The target is a thioesterase from Oceanospirillaceae.

Target sequence: MALFQMEFHPRWSDLDPNQHLRHTAYNDLATQVRFTFLQEHGFSQERFMELGIGAVLFREETTFRKEIGMSDTFLVDFDVVDLSKTGKRWKFAHNFWLIRETEDGSEQKIKAATVSVEGSWINLSTRKFTSPPPELLTLFQSLTA

Starting minibinder sequence: GRSYFVESYVYDPEEQRLVADGYAAGPDDPSVFFEGELEELTIPARIDENGHFVSLDPDFDIAYDEEDNDYSIYNNQ

In silico complex, binder last:
């Protein structure tokens, strides 16, 4: 399955005093991409409420490689890094790609950062950890190859 | 009750004591998307014939997931 990604341009409010994308913006953008992916595949917040399933975040980690400045265009993707056998436990990652033109007019992608998240699904009625709906598990499994 | 996804544990068979770190989720958590708090639990426990933990405290259930090979703990109060 093709990698899901979204294009962004920094806004003035996203910058730190050094004119770079502030460190807190990375988690915010990664979260936006993750929810957008889920919504586009039929798993809105309303759908999760209808299915009686929620998500619990256990850990977030951001690795910084190259600064993103006001004039940059960048992509943020969504990847499934690991799943338990039932899909109950998950790890997702979001790479941040700087897009720059080379001298001949072609595009160059430079990895600027990675946001990783991990957690589990929870049954909203019992509040016990559970596997995701089968359709969602299948979707995630298609991304782990 | 409050649920815990077990991240790590230490078991003392002489004391029959399970000390677990688990990500907690409770009945009062308000939304479909939230952070699990890492908490430490100390539960009296034994090992059954299959090598899995069983709670000796009636307030707690220890569940082993054979497919994923992980534990969760439920406070049934």
């Amino acid at each position: 399955m093709a990698l899901f990604q979204m294009e962004f341009h920094p806004r003035w409010s996203d910058l730190d005093p050094n004119q770079h994308l502030r460190h807190t913006a990375y988690n915010d953008l990664a979260t936006q991409v993750r929810f957008t992916f889920l919504q586009e595949h039929g798993f809105s917040q309303e759908r999760f409420m209808e299915l009686g399933i929620g998500a619990v975040l256990f850990r977030e980690e951001t690795t910084f490689r190259k600064e993103i400045g006001m004039s940059d265009t960048f992509l943020v993707d969504f990847d499934v890094v690991d799943l338990s056998k039932t899909g109950k436990r998950w790890k997702f990652a979001h790479n941040f790609w700087l897009i720059r033109e080379t001298e001949d007019g072609s595009e160059q992608k430079i990895k600027a950062a990675t946001v990783s998240v991990e957690g589990s699904w929870i049954n909203l009625s019992t509040r016990k950890f559970t596997s995701p709906p089968p359709e969602l598990l299948t979707l995630f499994q298609s991304l782990t190859a | 009750g409050r649920s815990y996804f077990v991240e790590s544990y230490v078991y003392d068979p002489e004391e029959q004591r399970l000390v677990a770190d688990g990500y907690a989720a409770g009945p009062d958590d308000p939304s479909v998307f939230f952070e699990g708090e890492l908490e430490e639990l100390t539960i009296p426990a034994r090992i059954d014939e299959n090598g899995h933990f069983v709670s000796l405290d009636p307030d707690f259930d220890i569940a082993y997931d054979e497919e994923d090979n992980d534990y969760s703990i439920y406070n049934n109060q």

All structures and effects described here are model predictions, and none has been checked by experiment.

## Candidate 1: positions 33 and 65

The first candidate makes two swaps in the binder, p.Phe33Ile and p.Asp65Glu. Phe33 rests against the target's Phe35, Gln45, Phe48 and Ala55, while Asp65 forms a salt bridge with target Lys88.

Computed binding is about the same, so the starting design remains the running best. Ile33 keeps only the Phe35 contact and Glu65 loses the bridge, though binder Tyr74 gains contacts with target Phe129 that may compensate.

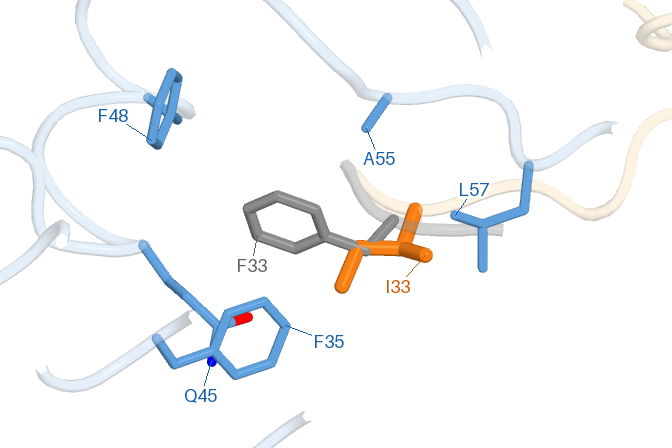
The p.Phe33Ile swap near target Phe35, Gln45, Phe48 and Ala55, with the old side chain gray, the new one orange and target residues blue. Here and below, any dashes link polar atoms that lie close in one sampled model; some don't hold up in repeat predictions, and the text doesn't count them.

## Candidate 2: position 35

Next is p.Glu35Tyr, at a binder strand residue that only grazes target Val56 and Leu57.

Predicted binding holds level, and the swap is dropped. Tyr35 leans on Leu57, but binder Phe33 loses touch with target Phe48, perhaps an even trade.

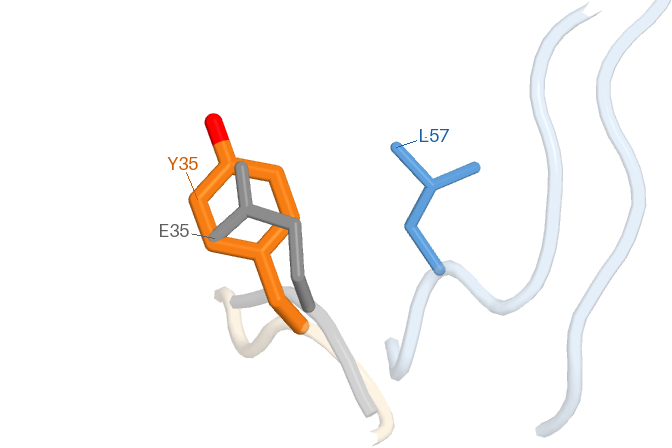
The p.Glu35Tyr swap beside target Leu57.

## Candidate 3: positions 5 and 23

This candidate combines p.Phe5Ser and p.Tyr23Trp. Both original rings touch target Phe58, and Phe5 also reaches Lys88, Arg89 and Phe129.

There is no clear predicted change, and neither swap is kept. Ser5 retains only Phe58 and Phe129, while Trp23 stays on Phe58. The larger ring might offset the smaller side chain, but the pair leaves that unresolved.

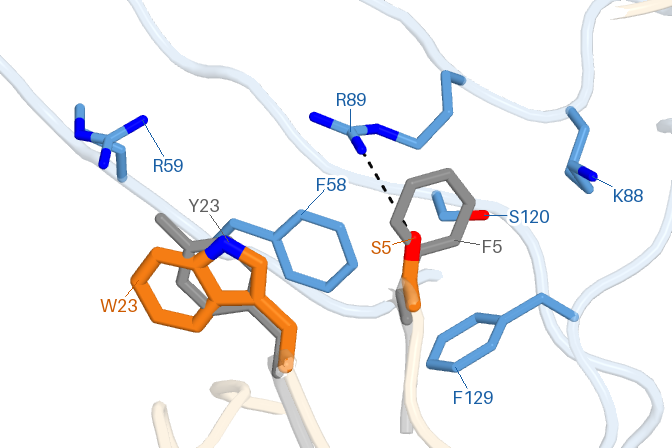
The p.Phe5Ser and p.Tyr23Trp swaps around target Phe58, Lys88, Arg89 and Phe129.

## Candidate 4: positions 5 and 68

Here p.Phe5Tyr accompanies p.Asp68Leu. Phe5 sits among target Phe58, Lys88, Arg89 and Phe129. Asp68, in a binder loop, hydrogen-bonds to target Ser84 and Thr86 and to the backbone of Lys85 and Thr86.

Computed binding goes down sharply, and the candidate is discarded. Tyr5 keeps most of its neighbors and hydrogen-bonds to Arg89. Leu68 shifts onto Lys88 and Arg89, whose salt bridges to binder Asp70 and Glu7 disappear. Leucine's side chain cannot hydrogen-bond, making it the likelier culprit, though neither swap is tried alone.

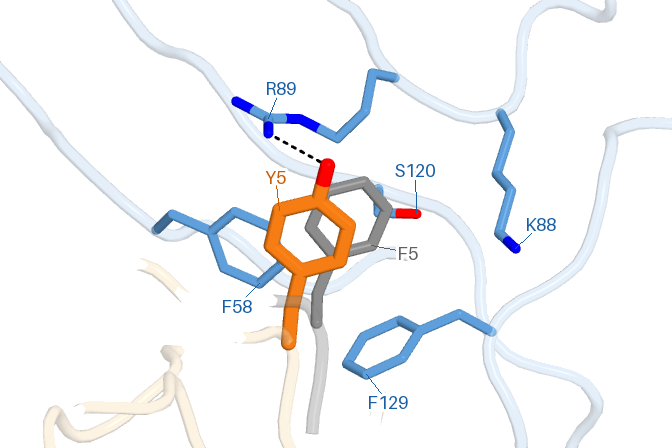
The p.Phe5Tyr swap among target Phe58, Lys88, Arg89 and Phe129.

## Candidate 5: positions 3 and 41

The swaps are p.Ser3Ala and p.Leu41Phe. Ser3 hydrogen-bonds to the backbone of target Arg127 and touches Phe129, whereas Leu41 has no lasting target contact.

The pair is predicted to impair binding and is set aside. Ala3 still touches Phe129 but lacks the hydroxyl for the hydrogen bond, a plausible cause. Phe41 stays off the interface, although it could act through the binder's fold.

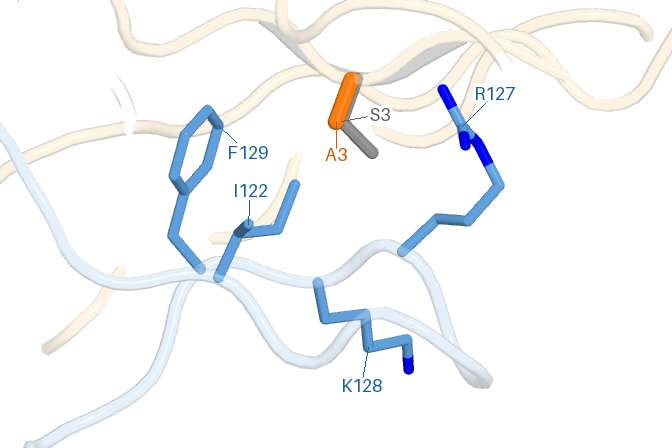
The p.Ser3Ala swap near target Arg127, Lys128 and Phe129.

## Candidate 6: positions 3 and 67

Now p.Ser3Asp changes the same serine that bonds to target Arg127, while p.Glu67Leu alters a loop residue lying against target Thr86.

The result is a predicted loss, so the running best stands. Leu67 keeps the Thr86 contact. Asp3 forms a salt bridge with Arg127 but gives up the backbone bond and Phe129, suggesting that charge pairing is a poor substitute here.

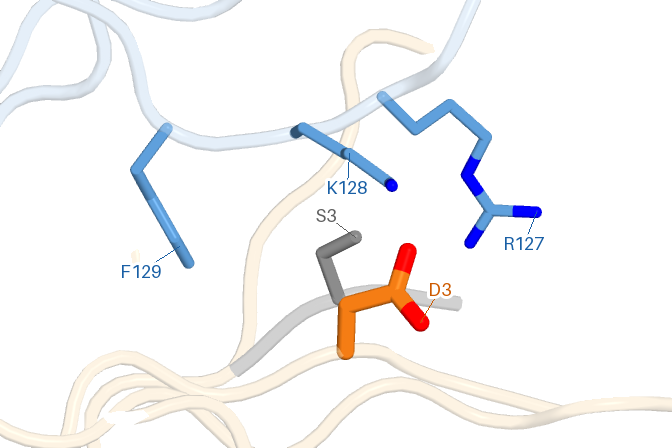
The p.Ser3Asp swap near target Arg127, Lys128 and Phe129.

## Candidate 7: position 65

This time p.Asp65Glu appears alone, lengthening an acid that pairs with target Lys88.

Computed binding hardly moves, and Asp65 stays. Glu65 only brushes Thr86 and Lys88, but binder Asp68 picks up a bridge to the lysine, so neighboring acids may cover for one another.

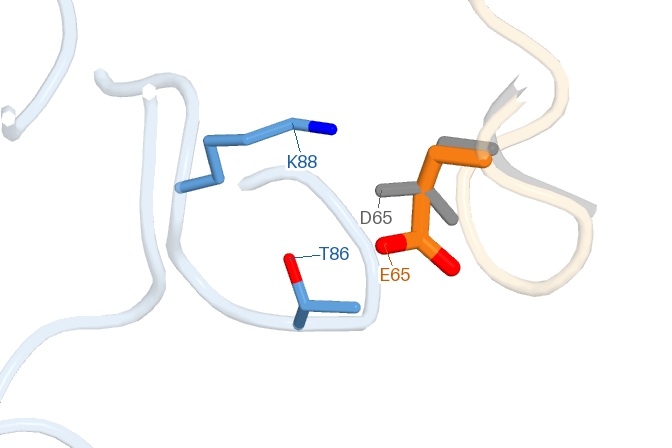
The p.Asp65Glu swap beside target Thr86 and Lys88.

## Candidate 8: positions 33 and 34

Adjacent strand residues change through p.Phe33Met and p.Phe34Thr. Phe33 contacts target Phe35, Gln45, Phe48 and Ala55. Phe34 touches target Val56 and Ile122, and its backbone hydrogen-bonds to those of Ala55 and Leu57.

Predicted binding is essentially unchanged, and the pair is not adopted. Met33 lies against Phe35, Ala55 and Leu57, while Thr34 keeps Val56 and both backbone bonds. That strand pairing probably matters more than either ring.

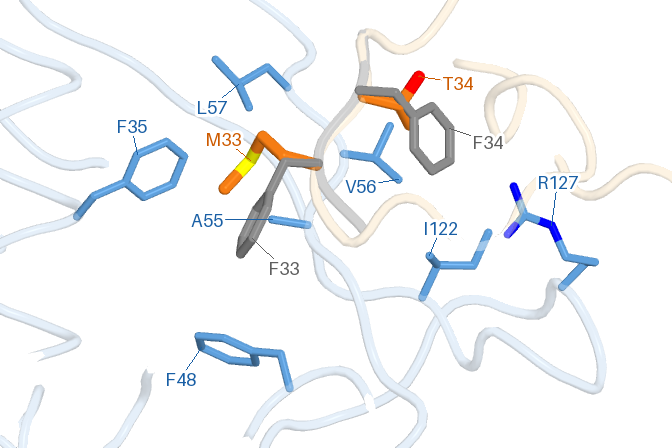
The p.Phe33Met and p.Phe34Thr swaps near target Phe35, Ala55, Val56 and Leu57.

## Candidate 9: position 70

With p.Asp70Gln, a neutral amide replaces another acid bridged to target Lys88.

The prediction stays flat, leaving the running best in place. Gln70 makes no persistent target contact, so this bridge appears dispensable, perhaps because binder Asp65 also serves the lysine.

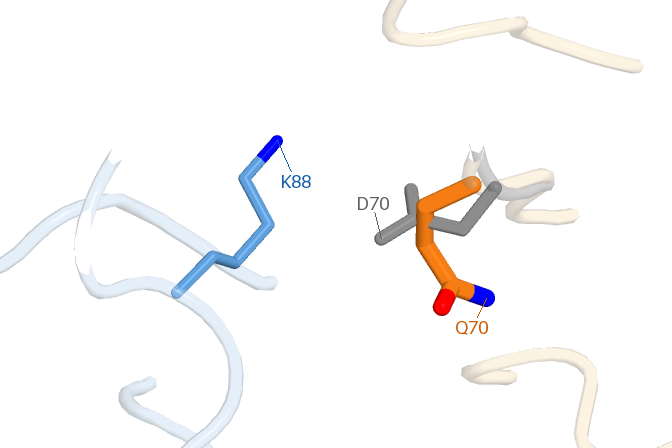
The p.Asp70Gln swap beside target Lys88.

## Candidate 10: positions 5 and 23

Together, p.Phe5Leu and p.Tyr23Thr replace both binder rings that meet target Phe58.

Computed binding goes down, and the rings stay. Both new residues still reach Phe58, though Leu5 loses target Lys88 and binder Glu7 moves from target Arg89 to Arg59. Since candidate 3 tolerates Ser5 alongside Trp23, the patch may need at least one large aromatic partner.

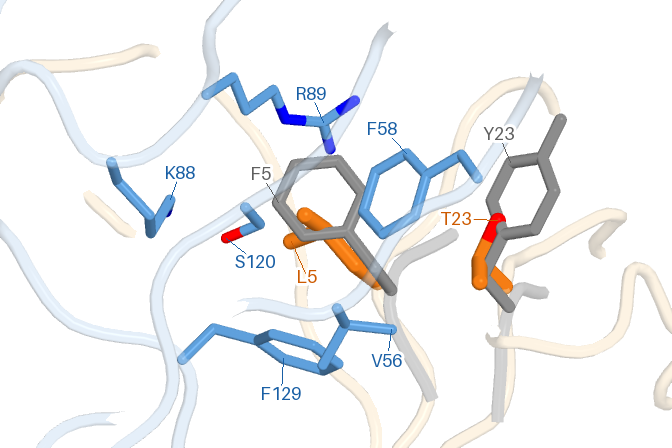
The p.Phe5Leu and p.Tyr23Thr swaps around target Val56, Phe58, Arg89 and Phe129.

## Candidate 11: positions 32 and 34

This candidate pairs p.Val32Leu with p.Phe34Met. Val32, in a loop, touches Gln45 and Met49 on a target helix, and Phe34 touches target Val56 and Ile122. Both make backbone hydrogen bonds to the target strand.

The pair brings a predicted gain and becomes the running best. Leu32 adds target Phe48, Met34 exchanges Ile122 for Arg127, and the backbone bonds survive. Leucine's longer reach and methionine's flexibility may improve the fit, but their contributions cannot be separated.

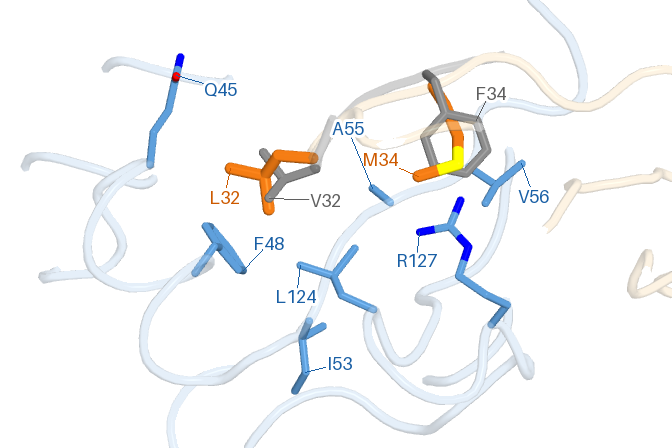
The p.Val32Leu and p.Phe34Met swaps near target Gln45, Phe48, Val56 and Arg127.

## Candidate 12: position 23

On this new background, p.Tyr23Phe removes the hydroxyl from a ring resting on target Phe58.

Modelled binding is similar, and Tyr23 is retained. Phe23 makes the same contact, suggesting that the hydroxyl adds little.

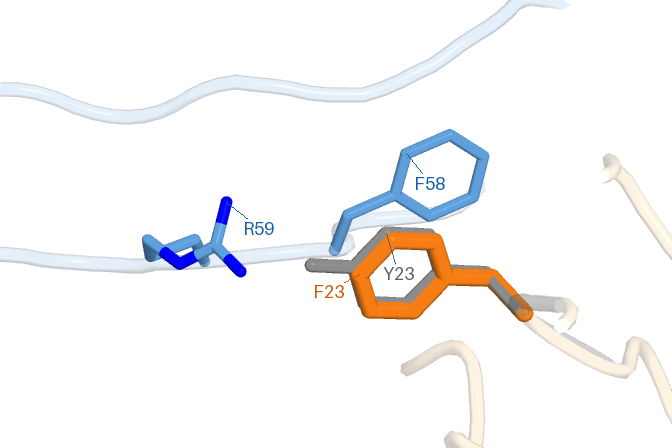
The p.Tyr23Phe swap near target Phe58 and Arg59.

## Candidate 13: position 25

The swap p.Ala25Val enlarges a strand residue that, in the running best, only skims target Val56, Ile122 and Phe129.

Computed binding goes up, and Val25 is carried forward. It sits against Val56, probably filling a hydrophobic gap with a branched side chain well suited to strands. Nearby, binder Pro27 takes over Gly26's backbone bond to target Arg127, Pro30 meets target Leu124, and Met34 leaves Arg127.

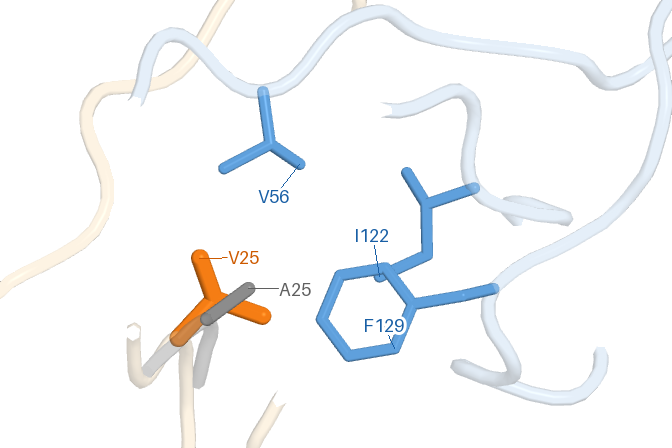
The p.Ala25Val swap among target Val56, Ile122 and Phe129.

## Candidate 14: positions 29 and 33

Next come p.Asp29Pro and p.Phe33Tyr. In the running best, Asp29 forms a salt bridge with target Arg127, and Phe33 touches target Ala55.

Neither a gain nor a loss is predicted, so both are dropped. Pro29 loses the bridge, while Tyr33 adds target Phe35 and a hydrogen bond to target Arg34. The effects may cancel, or both may be small.

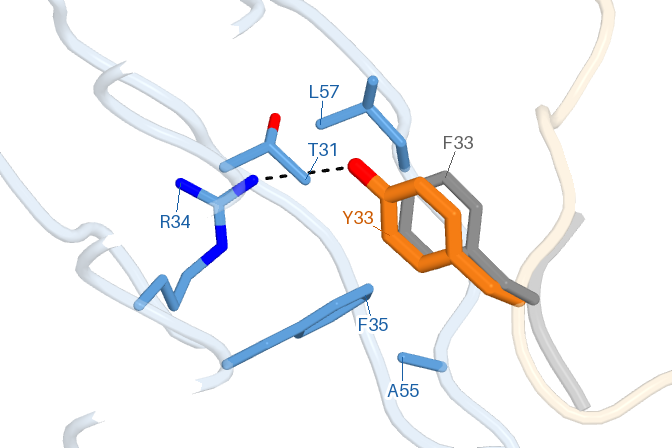
The p.Phe33Tyr swap near target Arg34, Phe35 and Ala55.

## Candidate 15: position 23

The p.Tyr23Phe swap returns, now with Val25 nearby, again changing a ring that touches target Phe58.

Computed binding stays put, as does the running best. The Phe58 contact persists, again pointing to the ring as the useful part.

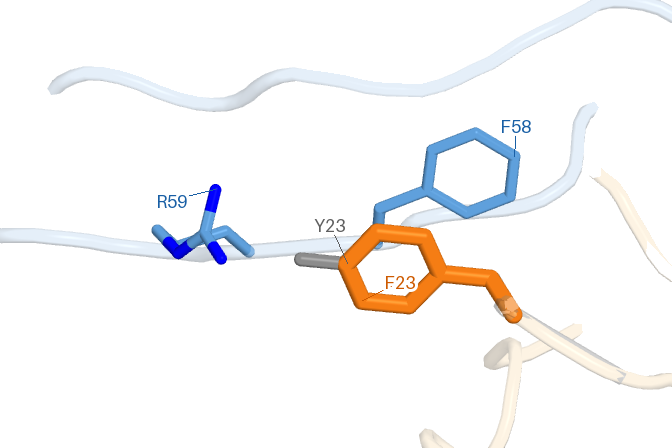
The p.Tyr23Phe swap beside target Phe58 and Arg59.

## Candidate 16: position 3

Here p.Ser3Phe replaces the serine that touches target Phe129 and bonds to the Arg127 backbone.

A large predicted loss rules it out. Phe3 lies against Arg127 and Lys128 without the hydrogen bond, and binder Tyr74 loses both its Lys128 contact and its bond to the Phe129 backbone. Crowding probably contributes, but the missing hydrogen bond is what all three Ser3 replacements share.

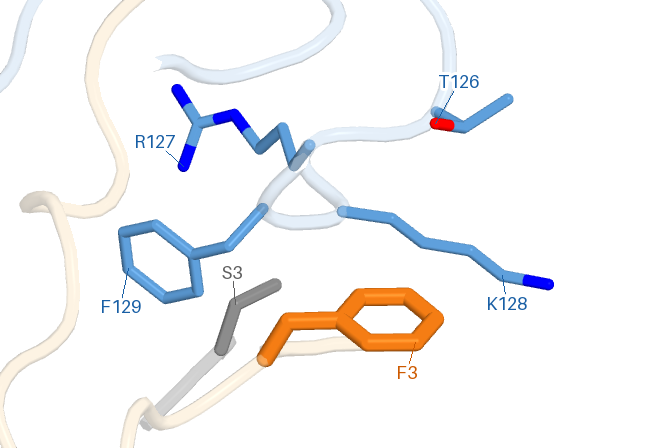
The p.Ser3Phe swap near target Arg127, Lys128 and Phe129.

## Candidate 17: position 30

In p.Pro30His, the outgoing loop residue rests on target Leu124 and Arg127.

Predicted binding is much as before, and Pro30 remains. His30 has no stable target contact, but the backbones of binder Gly26 and Asp29 bond to Arg127 in place of Pro27. The loop seems able to adjust.

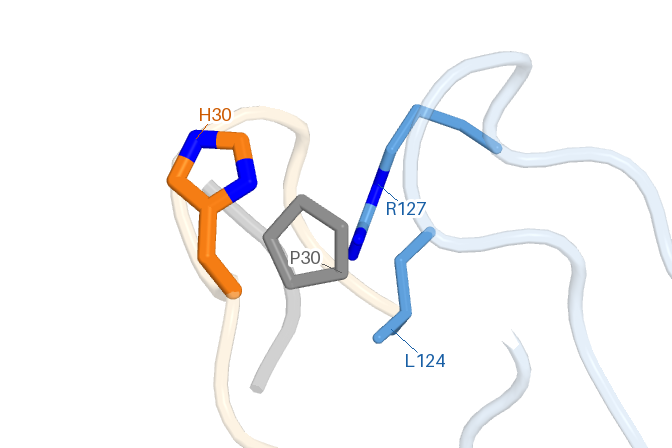
The p.Pro30His swap near target Leu124 and Arg127.

## Candidate 18: position 28

The swap p.Asp28Glu lengthens a loop residue whose backbone hydrogen-bonds to target Arg127.

Computed binding shows no real change, and the swap is not kept. Glu28 preserves the bond, likely because it does not depend on the side chain.

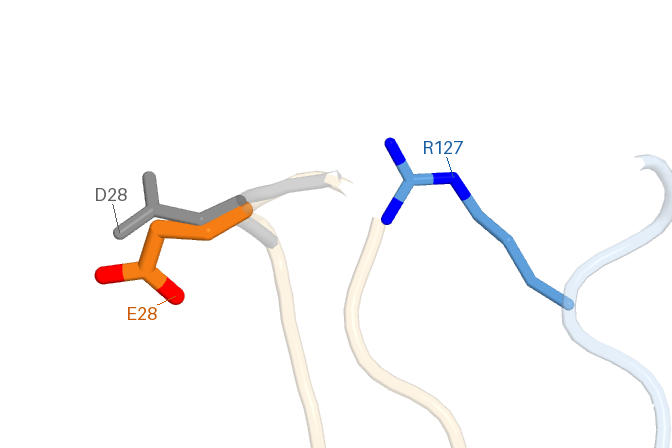
The p.Asp28Glu swap beside target Arg127.

## What this target wants

The overall best is candidate 13, carrying p.Ala25Val, p.Val32Leu and p.Phe34Met. Its predicted binding is far better than the starting design's, and its interface is modelled with confidence.

Final sequence: GRSYFVESYVYDPEEQRLVADGYAVGPDDPSLFMEGELEELTIPARIDENGHFVSLDPDFDIAYDEEDNDYSIYNNQ

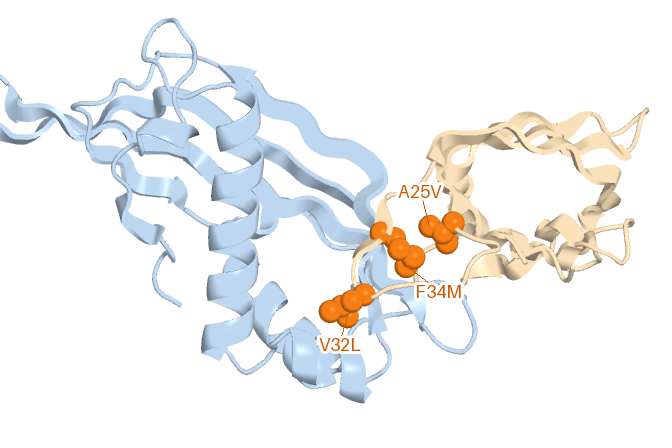
The final complex, with the target pale blue, the binder pale orange and the side chains that differ from the start as orange spheres.

The predictions favor a binder that pairs backbone to backbone with target Ala55 and Leu57, through positions 32, 34 and 36, and surrounds that pairing with close hydrophobic contacts. Valine at 25 suits target Val56. Leucine at 32, facing target Gln45, Phe48 and Met49, is favored together with methionine at 34. Target Phe58 appears to want an aromatic partner at binder position 5 or 23.

At the polar sites, the models favor a small hydrogen-bonding serine at 3 for the target's Arg127 backbone, and probably aspartate at 68 for its Ser84 to Thr86 loop. Binder positions 28, 30, 33 and 35 tolerate the replacements tried, and the bridges from 65 and 70 to target Lys88 each seem expendable.

The predictions argue against bulk or a lost hydrogen bond at position 3, against shrinking both 5 and 23, and, less certainly, against a hydrophobic residue at 68.